Designing a minibinder against a Sphingobacterium JAB domain protein

The binder covers a largely helical surface of a JAB domain-containing protein from Sphingobacterium, where hydrophobic side chains lie beside arginines and neighboring loops. The starting binder has 64 residues, with two helices and a trailing loop facing the target.

Target: MENYYELNEIKVSYKPAFNLTERPLVNSSAKIAKLLRDIWDDDTIQLFETFKVIFLNAQIKILGVMDIGLGGTDSTPVDVRRIFSTALLCNSVNIILSHNHPSGNLQPSNADRLITSRIIEAGELLNIKVLDHIIITENGYLSFSDEGFM

Starting binder: MELTREEAKEIIAFLRREAREALKNGLSSPESQAAFRALAERLDAAFDKMEEQGLIDFDLDRRH

Structure prediction before any mutation:
């Protein structure tokens, strides 16, 4: 993990064919999931968990995507302080959380639900809204917001 | 009682405005990069103070 105090720009993990200067408008979980599947590493999506945060402006346009931690098969450390410091430094007011389940199981774990709730609470103080949390698998996705987990 | 929830929100709003100004002309010069790093350090110090006073808790761990 890079030192987040050196983040003058958010590193973008889009495939080379994407143009970040066109900042797509994101307005549904299906569109977000399609974007995440396009940028997720096909080689590792079934091997280990990774967390990605999408930073969005007030018009729900993408400012960037940040990878957070590389976890084992059943846990991923999430640096919540870095999520919010990055959001504030890049003028993000909306964020989307995401991670993959290598097993293919879309059901959120209790740990997934707890960390999401805590990030939402921290965001309320900082005026940064968590719009959704997307679980991605090889063949599908789950949206916390769509399924009522948040 | 040094920092209230409303004062914390004001500090965050101020730092957000400074971040916008720092990014306004890009970060291509050593001077603009140094100013952005100083802003990031001030944000970090503000987060330390908010944690010390119990206004926010960043110590979350998903490991189970």
């Amino acid at each position: 993990m890079e030192n987040y105090y050196e983040l003058n720009e958010i590193k973008v993990s889009y495939k080379p064919a994407f143009n970040l200067t066109e900042r797509p408008l994101v307005n549904s979980s299906a569109k977000i999931a399609k974007l995440l599947r396009d940028i997720w590493d096909d080689d590792t999506i079934q091997l280990f968990e990774t967390f990605k945060v999408i930073f969005l402006n007030a018009q729900i346009k993408i400012l960037g995507v940040m990878d957070i931690g590389l976890g084992g098969t059943d846990s991923t450390p999430v640096d919540v302080r870095r999520i919010f410091s990055t959001a504030l430094l890049c003028n993000s007011v909306n964020i989307i959380l995401s991670h993959n389940h290598p097993s293919g199981n879309l059901q959120p774990s209790n740990a997934d639900r707890l960390i999401t709730s805590r990030i939402i609470e921290a965001g309320e103080l900082l005026n940064i809204k968590v719009l959704d949390h997307i679980i991605i698998t090889e063949n599908g996705y789950l949206s916390f917001s769509d399924e009522g987990f948040m | 009682m040094e920092l209230t929830r409303e004062e914390a929100k004001e500090i965050i709003a101020f730092l957000r405005r400074e971040a916008r100004e720092a990014l306004k002309n890009g970060l291509s010069s050593p001077e603009s990069q140094a100013a952005f790093r100083a802003l990031a350090e001030r944000l970090d110090a503000a987060f330390d103070k908010m944690e010390e006073q119990g206004l926010i808790d960043f110590d979350l761990d998903r490991r189970h």

All structures and outcomes here are a computer model's view of the interface, and none is a laboratory measurement. Each design is built on, and compared with, the template: the best design up to that point. Swapped residues belong to the binder, and the partners they touch belong to the target.

Design 1. What does R5L+R16N do? In the first helix, Arg5 rests against target Leu125, and Arg16 hydrogen-bonds to the Leu126 backbone. Prediction: The complex is strongly destabilized, and the model cannot place the binder reliably. Asparagine may be too short to reach that backbone, though either swap could be responsible.

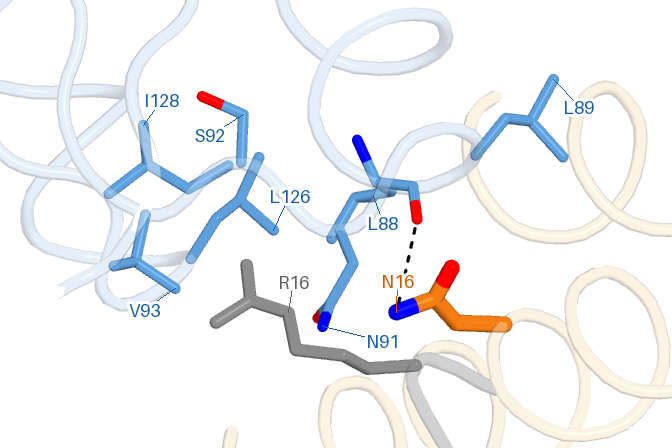
R16N near target Leu88, Leu126 and Ile128, with the old side chain gray, the new one orange and the target blue. Only one of the repeated predictions is pictured each time, with dashes for its possible hydrogen bonds; a bond that most other predictions lack is treated as absent in the text.

Design 2. How does K9R+L27M+F47E fare? Lys9 touches target Leu125, loop residue Leu27 has no lasting partner, and Phe47 in the second helix sits among Arg81, Phe84, Ser85, Leu88 and Leu126. Prediction: Affinity falls sharply, with no dependable binding arrangement. Burying a charge in Phe47's mostly hydrophobic pocket is the likeliest cause.

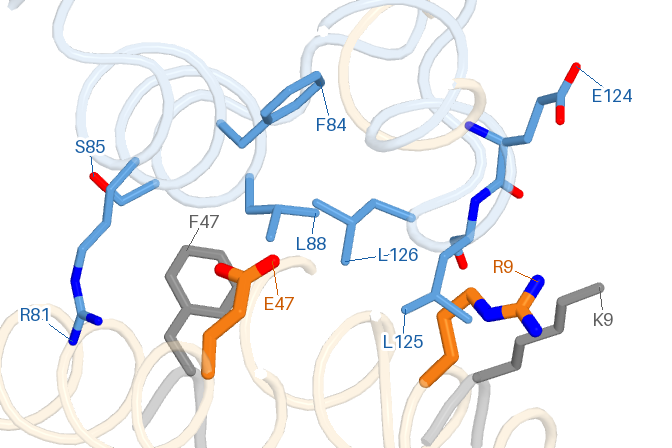
F47E and K9R, overlaid on the template's pose, near target Phe84, Leu88 and Leu125.

Design 3. What follows from L23Y+F58I+R63E? Leu23 in the first helix meets target Cys90. In the trailing loop, Phe58 lies against Val80, Arg81 and Phe84, and Arg63 touches Pro77. Prediction: Binding is much weaker, and the binder's position is uncertain. Isoleucine may not cover what the flat ring does, but the other swaps cloud the reading.

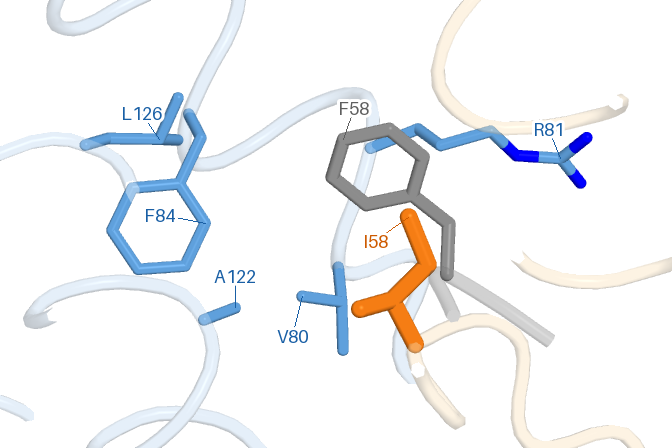
F58I beside target Val80, Arg81 and Phe84.

Design 4. What happens with F36Y+D44Y? In the second helix, Phe36 touches target Leu89, while Asp44 makes a salt bridge and a backbone hydrogen bond with Arg81. Prediction: Affinity decreases. Tyr36 keeps Leu89, hydrogen-bonds to its backbone and reaches Leu7. Tyr44 touches Ser85 instead of Arg81, and binder Phe58 leaves Phe84. The lost charge pairing plausibly outweighs the gains.

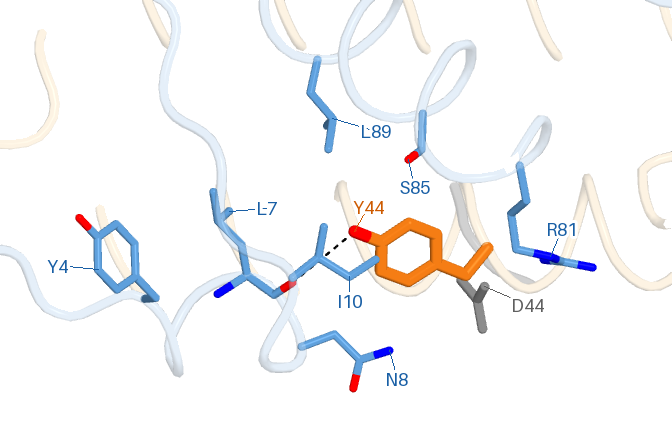
D44Y near target Arg81 and Ser85.

Design 5. Where does R16K+E51R+I56V lead? Arg16 bonds to the target's Leu126 backbone, Glu51 in the second helix pairs with Arg81, and loop residue Ile56 contacts Ala122, Leu125 and Leu126. Prediction: The swaps greatly destabilize the complex, leaving no trustworthy structure. Repulsion between the new arginine and target Arg81 may contribute, as may valine's smaller surface.

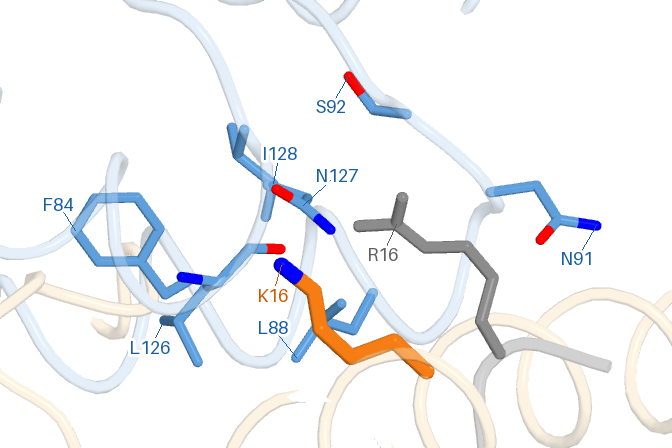
R16K, overlaid on the template's pose, near target Leu88 and Leu126.

Design 6. What is the effect of L27K+F36A? Leu27 has no regular contact, and Phe36 leans on target Leu89. Prediction: This design binds more weakly. Lys27 only grazes Tyr5, Ala36 touches Leu7 instead of Leu89, and binder Ala40 also loses Leu89. Alanine is probably too small to cover that leucine.

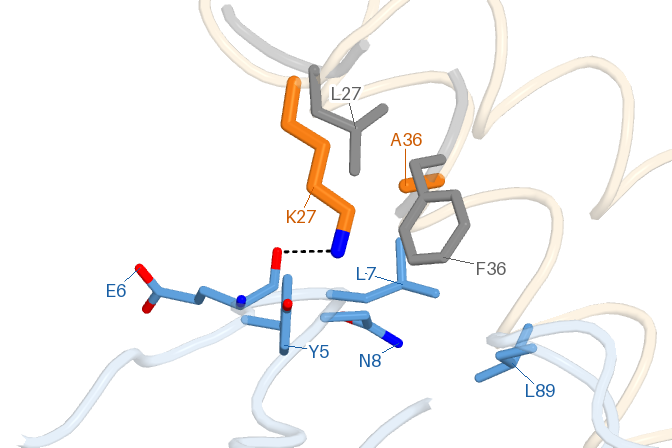
F36A and L27K near target Tyr5, Leu7 and Leu89.

Design 7. How does I12V+L60G compare? Ile12 in the first helix contacts target Leu88 and Leu126, and Leu60 in the trailing loop contacts Val80, Ile115 and Arg118. Prediction: Affinity increases greatly, and this becomes the template. Val12 keeps both leucines, while Gly60 trades side-chain packing for a backbone-to-backbone hydrogen bond with Val78. Flexible glycine may let the loop settle closer, although neither swap is tested alone.

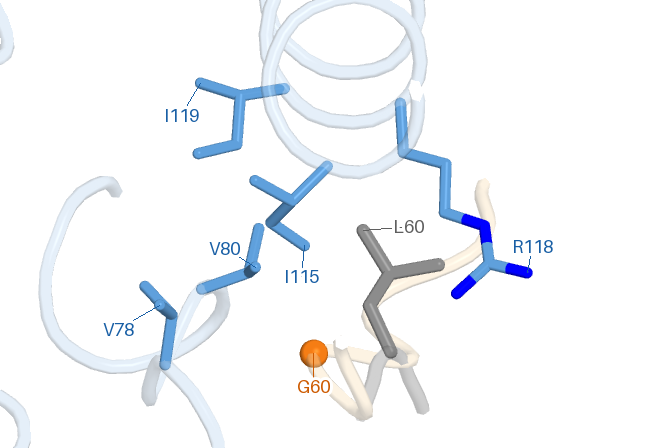
L60G near target Val78, Val80, Ile115 and Arg118.

Design 8. What comes of R16H+F47L+F58I? Arg16 now touches target Leu88 as well as bonding to the Leu126 backbone. Phe47 fills its pocket by Phe84 and Leu88, and Phe58 covers Val80, Arg81 and Phe84. Prediction: Binding is far weaker, and the model finds no convincing placement. Removing both aromatic rings may leave this patch poorly filled.

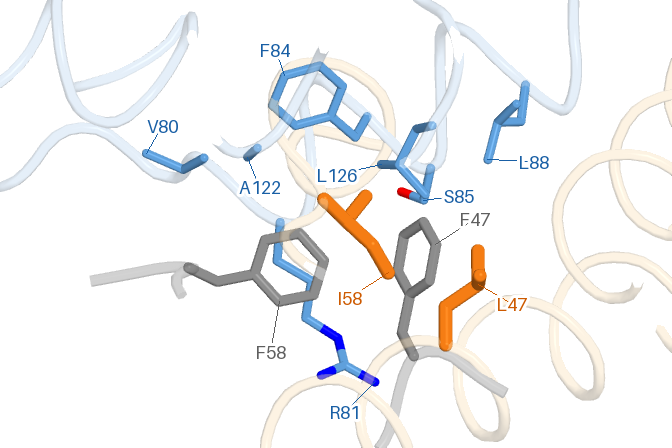
F47L and F58I, overlaid on the template's pose, near target Val80, Arg81, Phe84 and Leu88.

Design 9. What about R16H+F58I alone? Arg16's partners are again target Leu88 and Leu126, and Phe58's are Val80, Arg81 and Phe84. Prediction: Affinity drops steeply, with the binder's location unresolved. Keeping Phe47 is therefore not enough, and the trouble lies with one or both of these swaps.

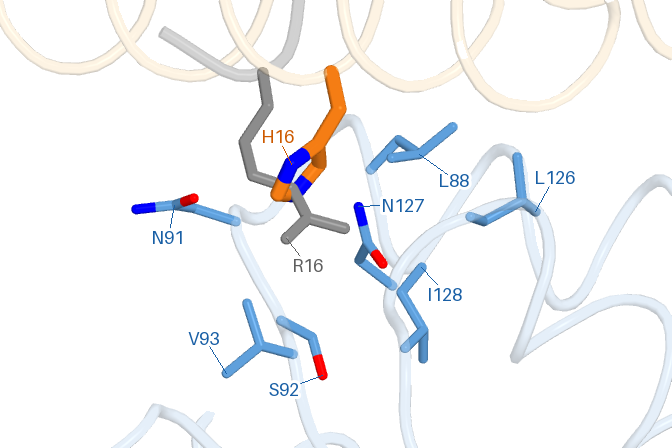
R16H near target Leu88, Leu126 and Ile128.

Design 10. How does the complex respond to R16K+A40L+D61N? Arg16 contacts target Leu88 and Leu126, Ala40 in the second helix touches Leu89, and loop residue Asp61 makes a backbone hydrogen bond with Arg118. Prediction: It is strongly destabilized. Lys16 keeps Leu88 but loses the Leu126 bond, and Asn61 merely brushes Arg118. Leu40 adds Leu7, while binder Leu23 leaves Cys90. The extra bulk apparently cannot repay the lost hydrogen bonds.

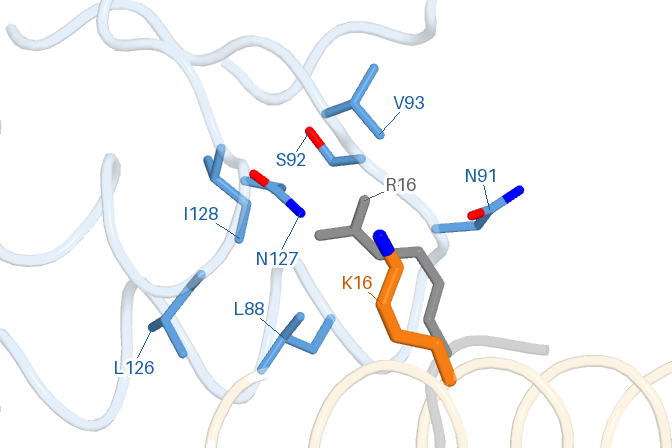
R16K near target Leu88, Asn91 and Leu126.

Design 11. What does R5M+L23E+R63H change? Arg5 touches target Leu125, Leu23 touches Cys90, and Arg63 no longer has a consistent partner. Prediction: The binder holds much more weakly, in no well-defined position. A charge may be unwelcome beside Cys90, though this design cannot separate that from the other swaps.

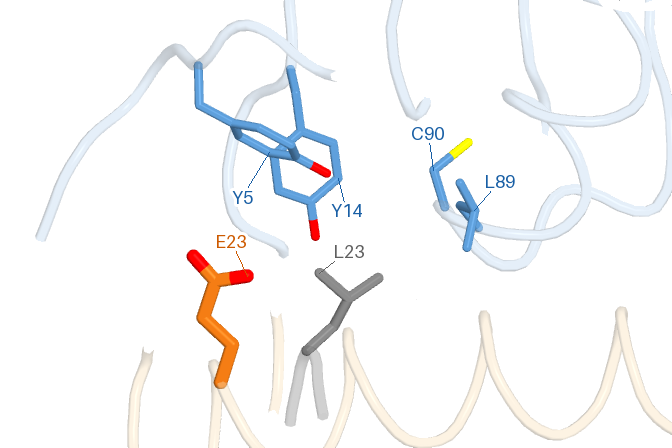
L23E, overlaid on the template's pose, near target Leu89 and Cys90.

Design 12. How does R20Y+I56Y perform? Arg20 in the first helix meets target Asn91, and Ile56 nestles against Ala122, Leu125 and Leu126. Prediction: Affinity decreases greatly, and the modelled arrangement is unreliable. Tyrosine may be too bulky for isoleucine's niche, and a cost at position 20 is also possible.

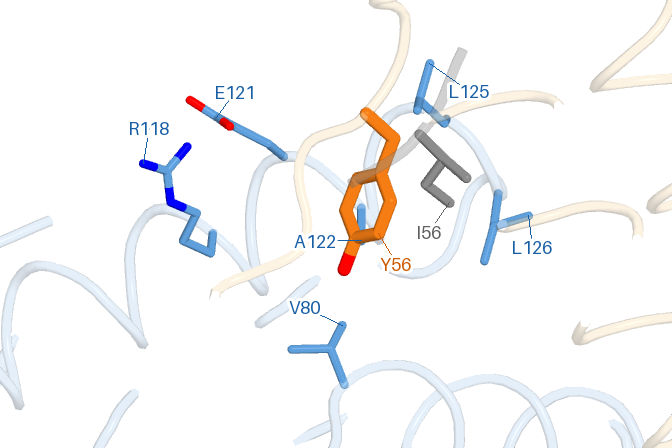
I56Y near target Ala122, Leu125 and Leu126.

Design 13. What results from L39G+R62P? Leu39 in the second helix just skims target Leu89. Loop residue Arg62 forms salt bridges with Glu49 and Asp112 and touches Ile115. Prediction: Stability falls a long way, and no credible complex emerges. Glycine could loosen the helix, while proline restricts the loop and lacks the reach of arginine.

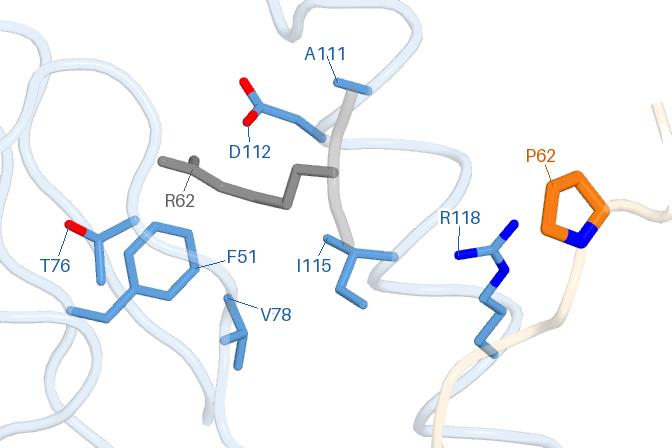
R62P, overlaid on the template's pose, near target Asp112 and Ile115.

Design 14. What does R5Q+R63E bring? Arg5 lies against target Leu125, and Arg63 has no stable contact. Prediction: Binding is much weaker, with no clear docking position. These sparse contacts do not explain so large a loss, though both swaps make an already acidic binder more negative.

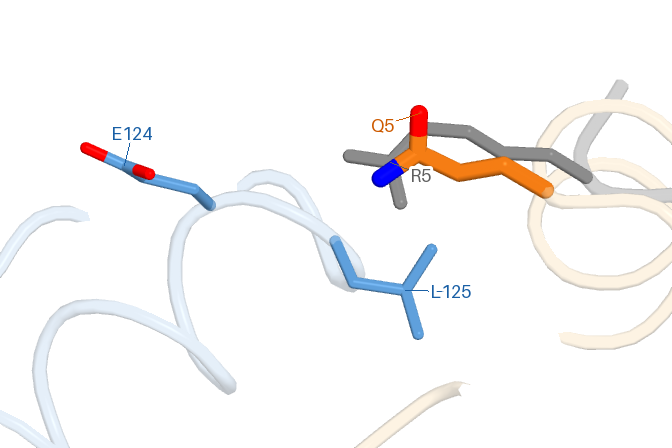
R5Q beside target Glu124 and Leu125.

Design 15. How does R16H+F36M turn out? Arg16 touches target Leu88 and bonds to the Leu126 backbone, while Phe36 now contacts Leu7 and Leu89. Prediction: The design binds more tightly and becomes the template. His16 keeps both interactions and adds Ile128, and Met36 retains Leu89. Binder Leu23 gains Asn91, while Lys9, Val12 and Ala19 lose Leu125, Leu88 and Leu89, respectively. Histidine seems to combine hydrogen bonding with a useful packing surface, though methionine may share the credit. In hindsight, F58I is the likelier problem in design 9.

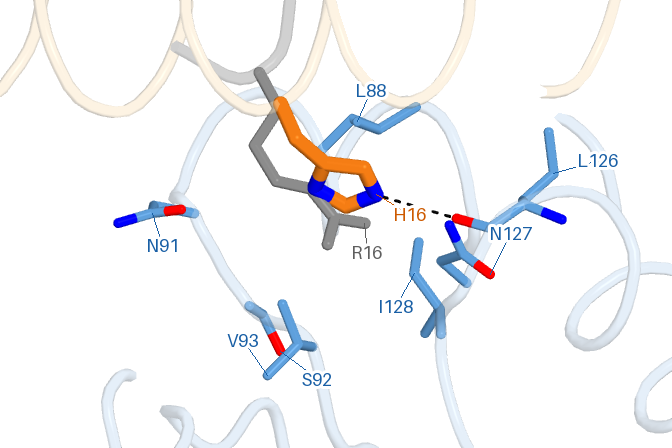
R16H among target Leu88, Leu126 and Ile128.

Design 16. What happens with M1S+L43I+R62Y? Met1 has no lasting contact, and Leu43 in the second helix meets target Ser85, Leu88 and Leu89. Arg62 pairs with Glu49 and Asp112 and touches Val78 and Ile115. Prediction: The swaps stabilize the complex, giving a new template. Ser1 stays free, and Ile43 keeps the same partners. Tyr62 gives up the salt bridges to lie against Leu114, Ile115 and Arg118, and binder Asp57 gains a salt bridge with Arg118. The ring may suit this partly hydrophobic surface, but its contribution is not isolated.

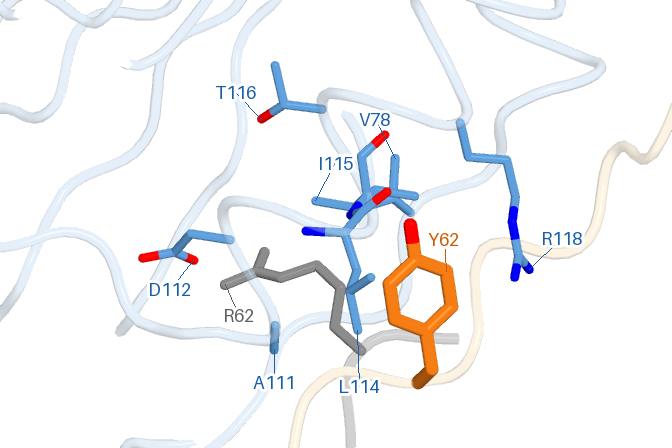
R62Y near target Asp112, Leu114, Ile115 and Arg118.

Design 17. What follows from A19N+R20T? In the first helix, Ala19 lightly touches target Leu88, and Arg20 lightly touches Asn91. Prediction: Affinity decreases sharply. Asn19 hydrogen-bonds to the Leu88 and Leu89 backbones and meets Asn91, which Thr20 only grazes. Binder His16 loses Ile128, and Met36 loses a contact it has regained with Leu7. The new bonds may come at the cost of packing, and both new residues favor helices less.

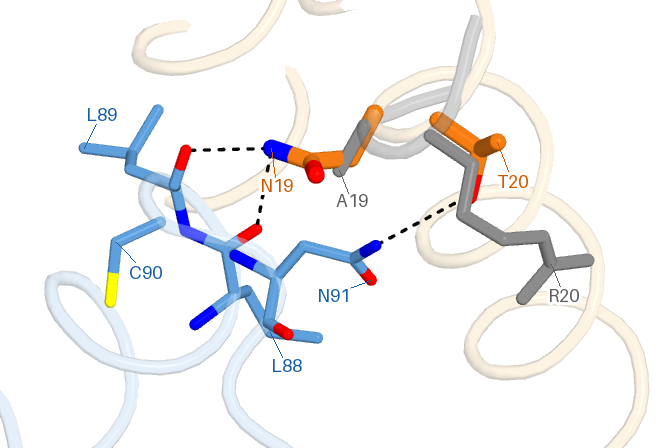
A19N and R20T near target Leu88, Leu89 and Asn91.

The best overall is design 16, which carries M1S+I12V+R16H+F36M+L43I+L60G+R62Y. It has a confidently modelled interface and is predicted to bind much more tightly than the starting binder.

Final binder: SELTREEAKEIVAFLHREAREALKNGLSSPESQAAMRALAERIDAAFDKMEEQGLIDFDGDYRH

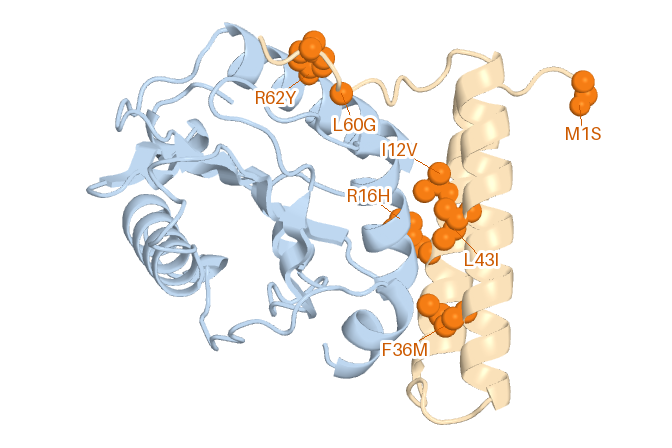
The final complex, with the target pale blue, the binder pale orange and the side chains that differ from the start as orange spheres.

What does this target want from a binder? Since every design combines swaps, preferences at single positions are inferences. The predictions favor a hydrophobic center, with binder Phe47 and Ile43 over the target helix bearing Phe84, Leu88 and Leu89, and Met36 and Ala40 beside Leu89. Around it, binder Phe58 covers target Val80 and Arg81, Ile56 and Val12 meet Leu126, and Leu23 meets Cys90. Position 16 appears to need a side chain that can hydrogen-bond to the target's Leu126 backbone, as histidine and arginine do.

The predictions also favor acidic partners for the target's arginines: binder Asp44, Asp48 and Glu51 for Arg81, and Asp57 and Asp59 for Arg118. In the trailing loop, they favor Gly60 against the target's Val78 backbone and Tyr62 over Leu114 and Ile115. They argue against replacing Phe47, Phe58 or Arg5, resizing Ile56, putting charges on hydrophobic contacts, removing the acids around target Arg81, and adding hydrogen bonds at the expense of existing packing.